# Designing a minibinder against an Enorma RelE/ParE family toxin

The target is a type II toxin-antitoxin system RelE/ParE family toxin from Enorma sp.

Target sequence: MAYSVTRSAEFTGQLSQTVEYVHGTLCSPRAAKAIVDELERQIRLVSEHPLWFPIDQRMSDIFGMDIHRISIRSYVAYYLVSDVSQTVHLITFRHQSQDISTYESFDSYES

Starting binder sequence: SALSEAERQILRNIASLEEEGLREIVEESRQQKEAELERLEAELAREPDSPEARRKRRRIERLRRILALYPLAKSVEEAERIIEARQ

Computed backbone of the complex, before any changes:
Amino acid sequence: MAYSVTRSAEFTGQLSQTVEYVHGTLCSPRAAKAIVDELERQIRLVSEHPLWFPIDQRMSDIFGMDIHRISIRSYVAYYLVSDVSQTVHLITFRHQSQDISTYESFDSYES
Amino acid sequence: SALSEAERQILRNIASLEEEGLREIVEESRQQKEAELERLEAELAREPDSPEARRKRRRIERLRRILALYPLAKSVEEAERIIEARQ
């Protein structure tokens, strides 16, 4: 049975920002379309196979819950899963070069 | 007791999901952490002097601190009040 897929406001805004940047600023409408098409394809896969994509341990530590990672061209989508409600919740969409290692993690405060 | 910056962010994330009506995700996450805590406690009890014992003790402490955040707030506004009050 397929899981329902929902998107946070943050995810939606980040995706919109990315599409506007690639389409408008980089003048790359074919690349912008490719990002959206690939994301839609991966959402269909996630709906059918919610645990298919690996857990990203660093993002999970920062967020405080198990977070799965999908690579979409040079971007990354992060999502949460509920087996009880059969829901996938997309929480963040960003370029893979954005390094969150400069943010604090729960583990970085040990010792 | 003051919250670290990491703990503040985790509390906000929990509260945001609750506010979005995603209580099931939050509860499943909490239960997964409880199960990990129980497993680590059992492992440590069996092998208190293993090479991994120090790492396991640190993880247990971390899990207890994170688990204590789950009941604190059901909305982002409530989470921000708690963060402010504990500065």

Every structure here, and every verdict on whether binding rises, falls or holds, is computed rather than measured.

1. N13T+R62K+R65E alters three binder residues. Asn13 touches the target's Phe63 and hydrogen-bonds to its backbone, both arginines rest on target Phe106, and Arg62 forms a salt bridge with target Asp107. The binder is now predicted to bind far less readily. No reliable pose emerges, and no single substitution can be blamed. The starting design remains the current lead.

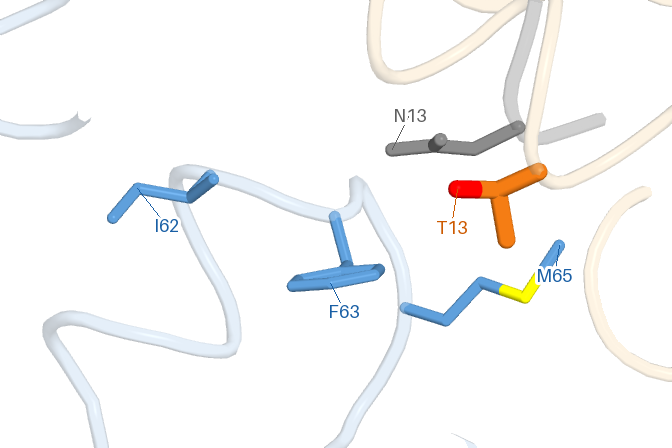
N13T, with the old side chain in gray, the new one in orange and target Ile62, Phe63 and Met65 in blue. Dashes in these pictures mark polar contacts in a single prediction; the text counts only contacts that most of the models share.

2. I66W enlarges a helix 3 residue that touches target Phe106. The prediction is a much worse binder. Its placement is uncertain, but the indole may be too bulky for the space isoleucine fills.

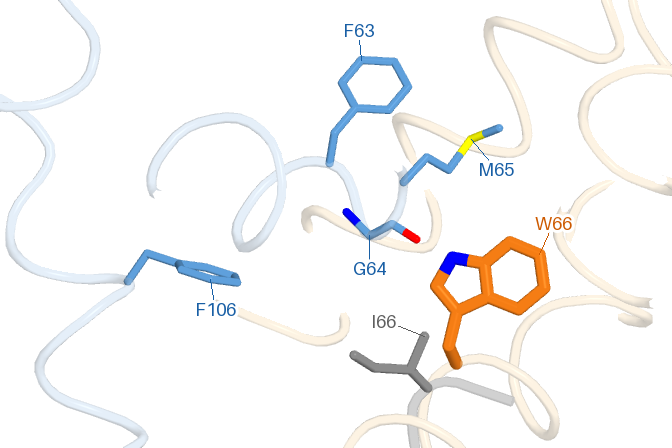
I66W near target Phe63, Gly64, Met65 and Phe106.

3. I25V trims one carbon from a helix 2 residue lying against target Leu80 and Ser82. The change sharply reduces computed affinity. No dependable complex results; possibly valine is too short to cover this patch.

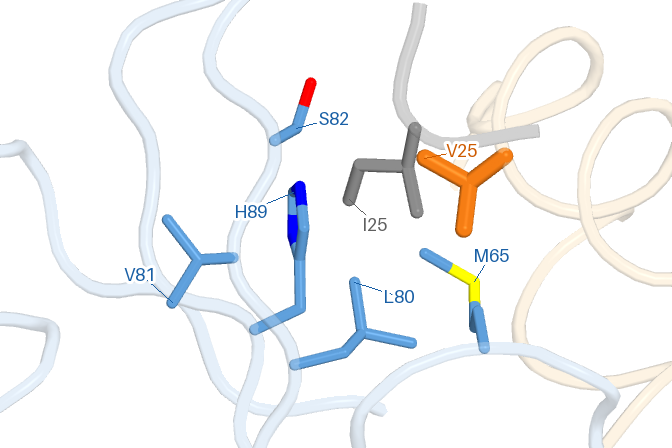
I25V near target Leu80, Val81 and Ser82.

4. E5A removes an acidic side chain at the start of helix 1 that touches target Glu104. The binder is expected to bind less readily. Its pose is unresolved, and the original contact between two acids does not explain the loss.

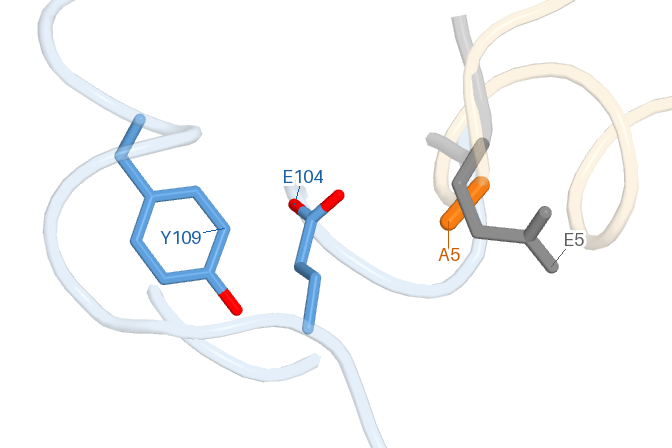
E5A with target Glu104 and Tyr109.

5. S16R replaces a helix 1 serine that has no steady contact with the target. The result is a worse binder, by prediction. Arg16 does form a salt bridge with target Glu10, but the pairing may not repay the cost of desolvating and immobilizing a long side chain.

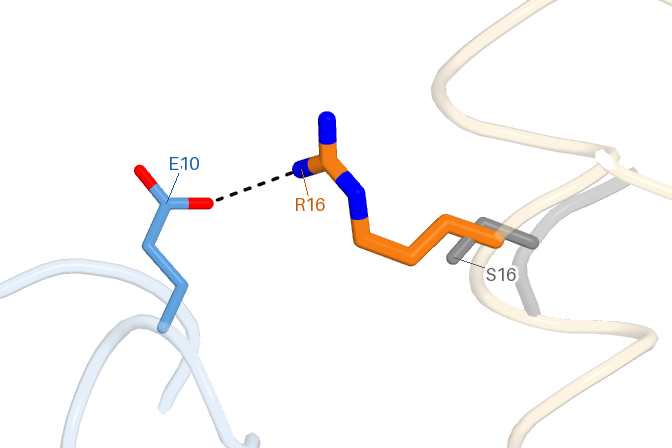
S16R with target Glu10.

6. E28Y changes a helix 2 glutamate that nestles against target Ser82 and Val84, hydrogen-bonding to Ser82 and the backbone of Asp83 and Val84 despite Asp83's like charge. Modelled affinity falls steeply. The variant has no trustworthy pose, plausibly because tyrosine cannot accept several hydrogen bonds as a carboxylate does.

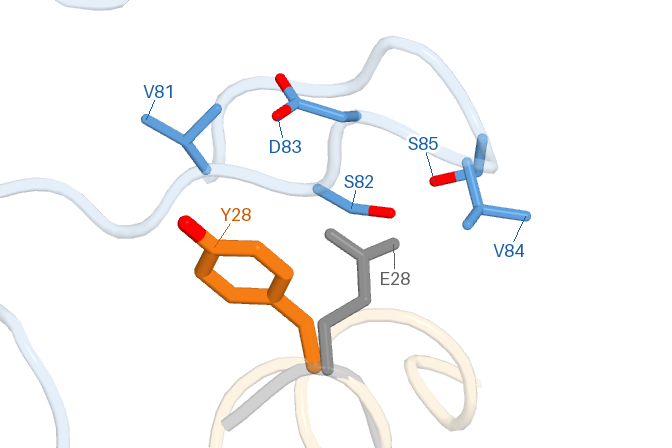
E28Y laid onto the earlier design's pose, near target Ser82, Asp83 and Val84.

7. L17M swaps the helix 1 leucine that sits among target Phe63, Met65 and Leu80. The binder is predicted to engage the target less readily. The new contacts are uncertain, though flexible methionine may fill this hydrophobic site less snugly than leucine.

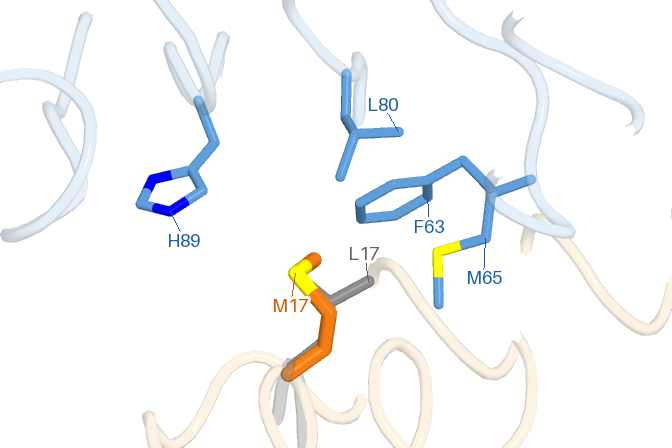
L17M among target Phe63, Met65 and Leu80.

8. E5L puts a hydrophobic side chain where Glu5 meets target Glu104. The computed outcome is a much worse binder. It has no settled pose. Since alanine also loses ground, this position may prefer a polar or charged residue.

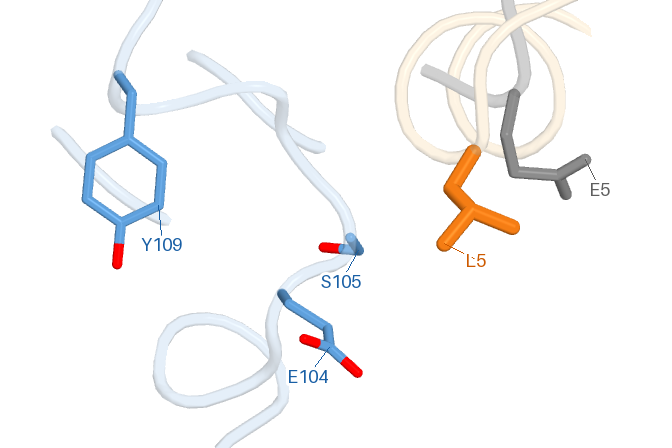
E5L with target Glu104, Ser105 and Tyr109.

9. Y70W enlarges a helix 3 aromatic that only grazes target Gly64 and Met65. This is predicted to be a strongly affinity-reducing change. The complex is poorly defined, and such light contacts do not explain the drop; tryptophan might disturb the binder's own packing.

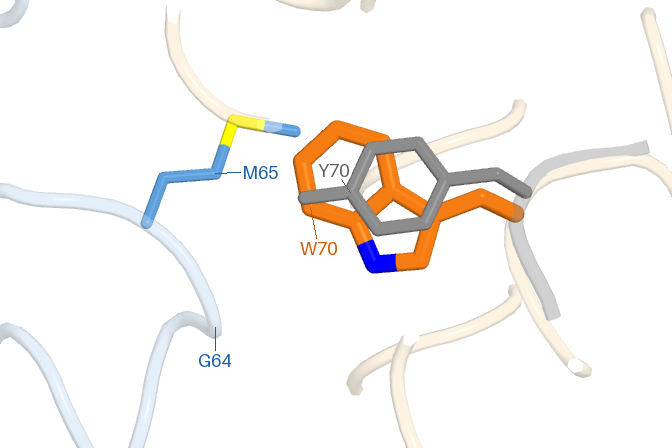
Y70W laid onto the earlier design's pose, beside target Gly64 and Met65.

10. K33H replaces a helix 2 lysine that hydrogen-bonds to the backbone of target Gly64. The modelled binder now binds far less readily. It cannot be placed reliably, but histidine probably lacks the reach to keep that bond.

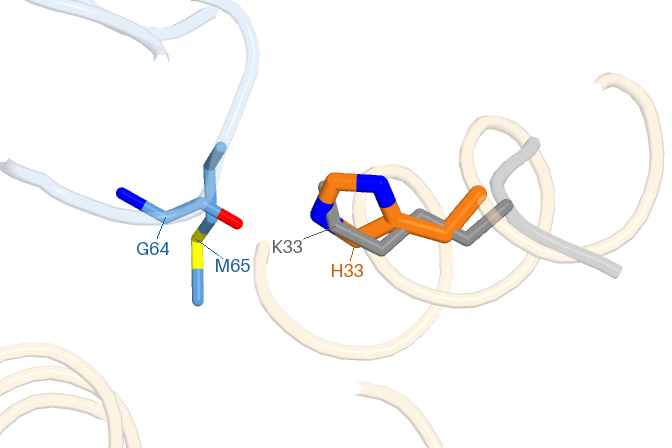
K33H laid onto the earlier design's pose, beside target Gly64 and Met65.

11. L17T+S29V+Q32A changes Leu17, which touches target Phe63, Met65 and Leu80; Ser29, which meets target Met65; and Gln32, which brushes target Asp66. A much worse binder is predicted, with no clear pose. Small, polar threonine in a hydrophobic site is a likely contributor, though the three effects cannot be separated.

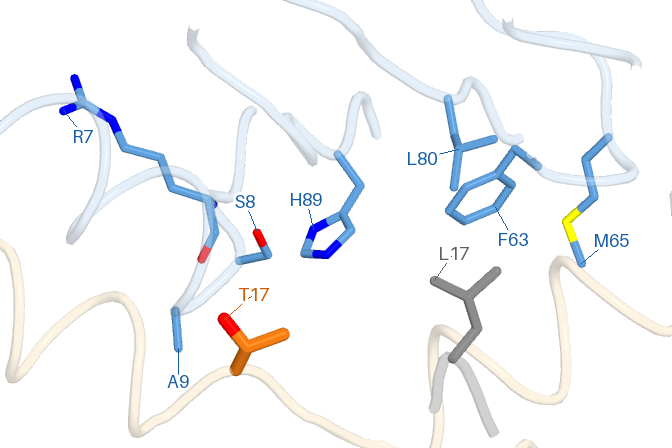
L17T laid onto the earlier design's pose, near target Phe63, Met65 and Leu80.

12. R30F replaces a helix 2 arginine that makes no lasting target contact. The change greatly enhances predicted affinity, and this variant becomes the current lead. Phe30 has no steady target contact either, but binder Lys33 now touches target Met65, and binder Arg62 gains packing and a salt bridge with target Asp61. The benefit seems indirect, perhaps because the ring steadies the binder's helices in an arrangement that suits the target.

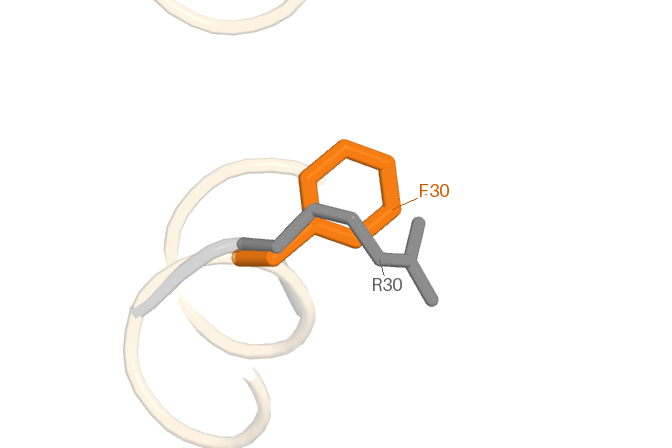
R30F, with no target residue close enough to be drawn.

13. E24K+R65I+I66V is built on the R30F design. There, Glu24 skims target Ser82 and Ser85, Arg65 touches target Phe106 and pairs with Glu110, and Ile66 meets target Gly64. The binder is expected to bind far less readily. Its position is uncertain; losing the salt bridge and trimming the helix 3 side chains could both contribute.

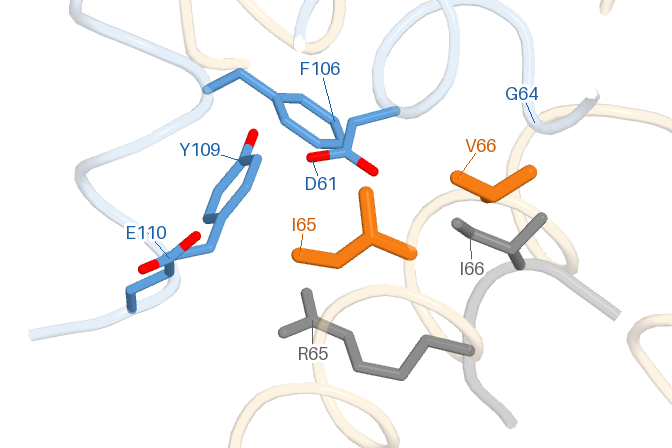
I66V and R65I near target Gly64, Phe106 and Glu110.

14. I10V+E18R+I25F alters Ile10, which touches target Gly64 and Phe106; Glu18, which has no stable target contact; and Ile25, which lies on target Leu80 and Ser82. The prediction is a better binder, so all three join R30F in the current lead. Val10 keeps the same partners and Arg18 still has none, while Phe25 adds target Val81, Thr87 and His89. Binder Ser4 and Glu24 pick up target Tyr109 and Ser85, respectively. Meanwhile, binder Glu20 loses its hydrogen bond to target His89, and Lys33 and Tyr70 leave target Met65. The ring's broader coverage is a plausible cause of the gain, but no variant isolates it.

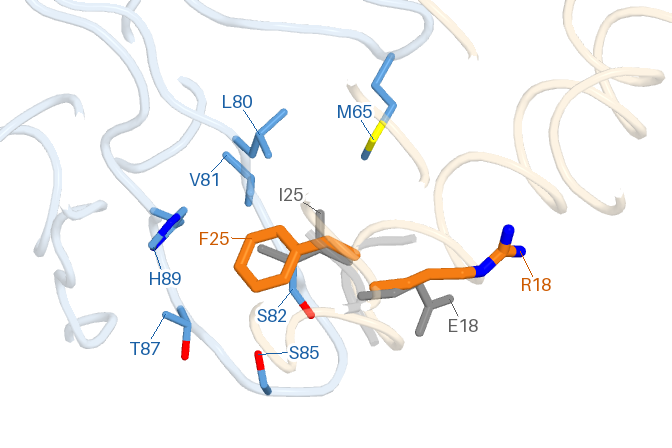
I25F and E18R, with target Leu80, Val81, Ser82, Thr87 and His89.

15. S29W puts a large aromatic where serine sits against target Met65. Computed affinity drops heavily. No convincing complex forms, suggesting that helix 2 lies too close to the target here to admit an indole.

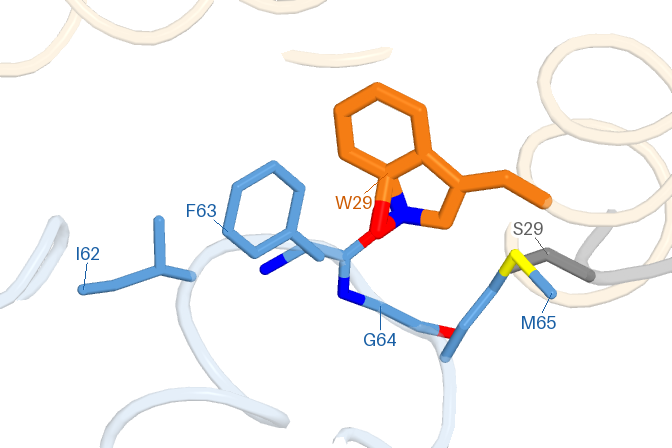
S29W near target Phe63, Gly64 and Met65.

16. A6W enlarges a helix 1 alanine that touches target Phe106. The binder is predicted to bind about as before, and the substitution is not kept. Trp6 retains Phe106, reaches target Ile62 and hydrogen-bonds to the backbone of target Asp61. However, binder Glu7 and Val10 lose Phe106 and Glu24 loses target Ser85, so gains and losses may cancel.

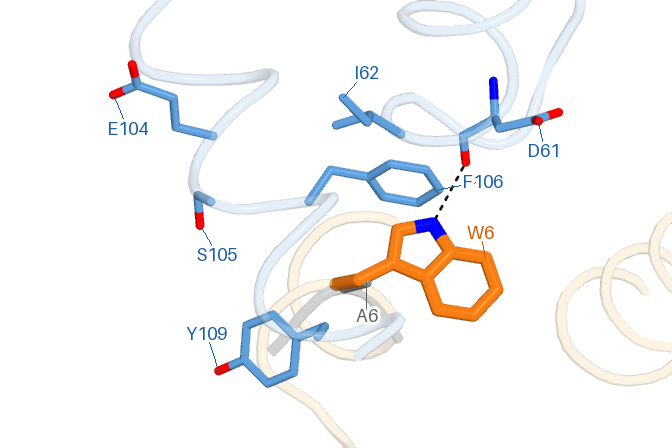
A6W near target Asp61, Ile62 and Phe106.

17. L22S+F25D+Y70W changes binder Leu22, a loop residue touching target His89; Phe25, which spans target Leu80, Val81, Ser82, Thr87 and His89; and Tyr70, now hydrogen-bonded to the backbone of target Gly64. The prediction is a much worse binder, with no reliable pose. Burying a charge in place of the Phe25 ring is probably costly, but Y70W already does badly alone in variant 9, so the blame cannot be assigned.

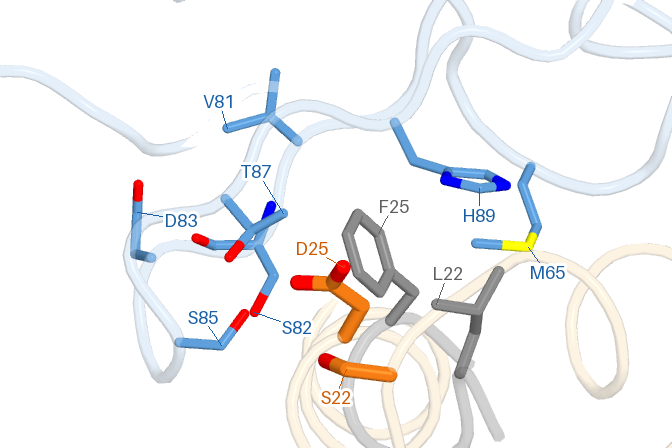
F25D and L22S laid onto the earlier design's pose, near target Val81, Ser82, Thr87 and His89.

18. E24T shortens a helix 2 residue resting on target Ser85. Modelled binding shows essentially no change, and the current lead stands. Thr24 touches target Val84 instead, while binder Ser4 loses target Tyr109. One loop contact seems about as useful as the other.

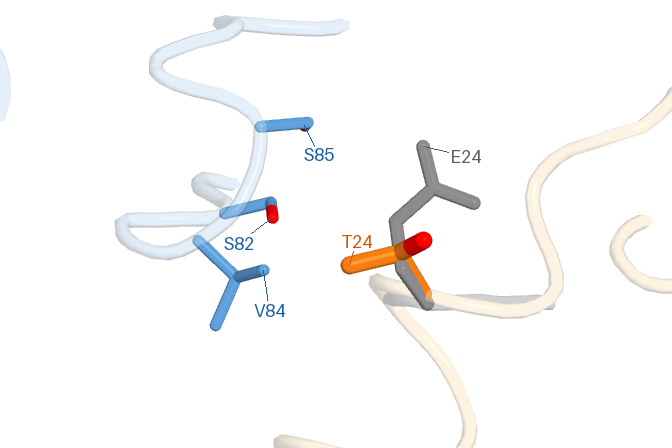
E24T beside target Ser82, Val84 and Ser85.

19. E24R+E28D+S29N alters three helix 2 residues. Glu24 touches target Ser85, Glu28 hydrogen-bonds to target Ser82 and the backbone of Asp83 and Val84, and Ser29 meets target Met65. The binder is expected to bind far less readily. Arg24 shifts to target Val84, Asp28 keeps the glutamate's hydrogen bonds, and Asn29 retains Met65 while bonding to the backbone of target Asp66. Binder Phe25 also gains target Val88. These contacts do not explain the loss, though holding the same bonds with a shorter acid might strain the fit.

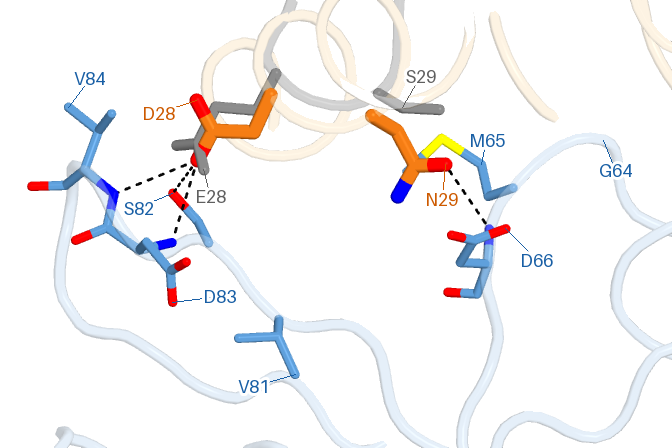
E28D and S29N near target Met65, Asp66, Ser82, Asp83 and Val84.

The best design overall is variant 14, which carries I10V+E18R+I25F+R30F. It is predicted to bind far better than the starting design, and its interface is modelled with confidence.

Final binder sequence: SALSEAERQVLRNIASLREEGLREFVEESFQQKEAELERLEAELAREPDSPEARRKRRRIERLRRILALYPLAKSVEEAERIIEARQ

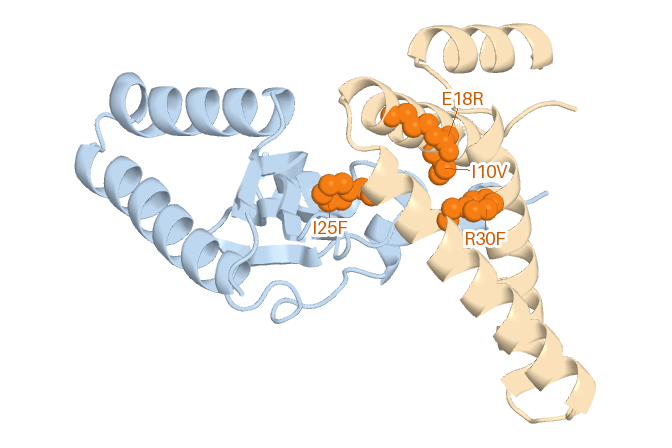
The whole final complex, with the target in pale blue, the binder in pale orange and the side chains that differ from the start as orange spheres.

The predictions favor a binder that covers target Phe63, Met65 and Leu80 with well-fitted hydrophobic side chains, supplied here by Ile14, Leu17 and Phe25. Leucine is preferred to methionine at binder position 17. At 25, valine appears too small, while phenylalanine spreads across the target's strands as part of a successful triple substitution. Phenylalanine at 30 gives the clearest gain without any steady target contact, so positions outside the interface deserve attention too.

Around that center, the models favor polar side chains that reach the target's backbone or its acidic residues. Binder Glu28 holds the target's Ser82 to Val84 segment, Asn13 and Tyr70 bond to the backbone of target Phe63 and Gly64, and Lys33 ends up paired with target Asp66. Binder Ala6, Glu7, Val10, Arg62, Arg65 and Ile66 surround target Phe106, and the arginines at 59, 62 and 65 between them engage target Asp61, Asp107 and Glu110.

Threonine at binder position 24 and tryptophan at 6 are tolerated but bring no predicted gain. The predictions argue against tryptophan at 29, 66 or 70, tyrosine at 28, histidine at 33 and nonpolar replacements for Glu5. They also caution against trusting an added contact alone, since Arg16 makes a new salt bridge and still lowers computed affinity.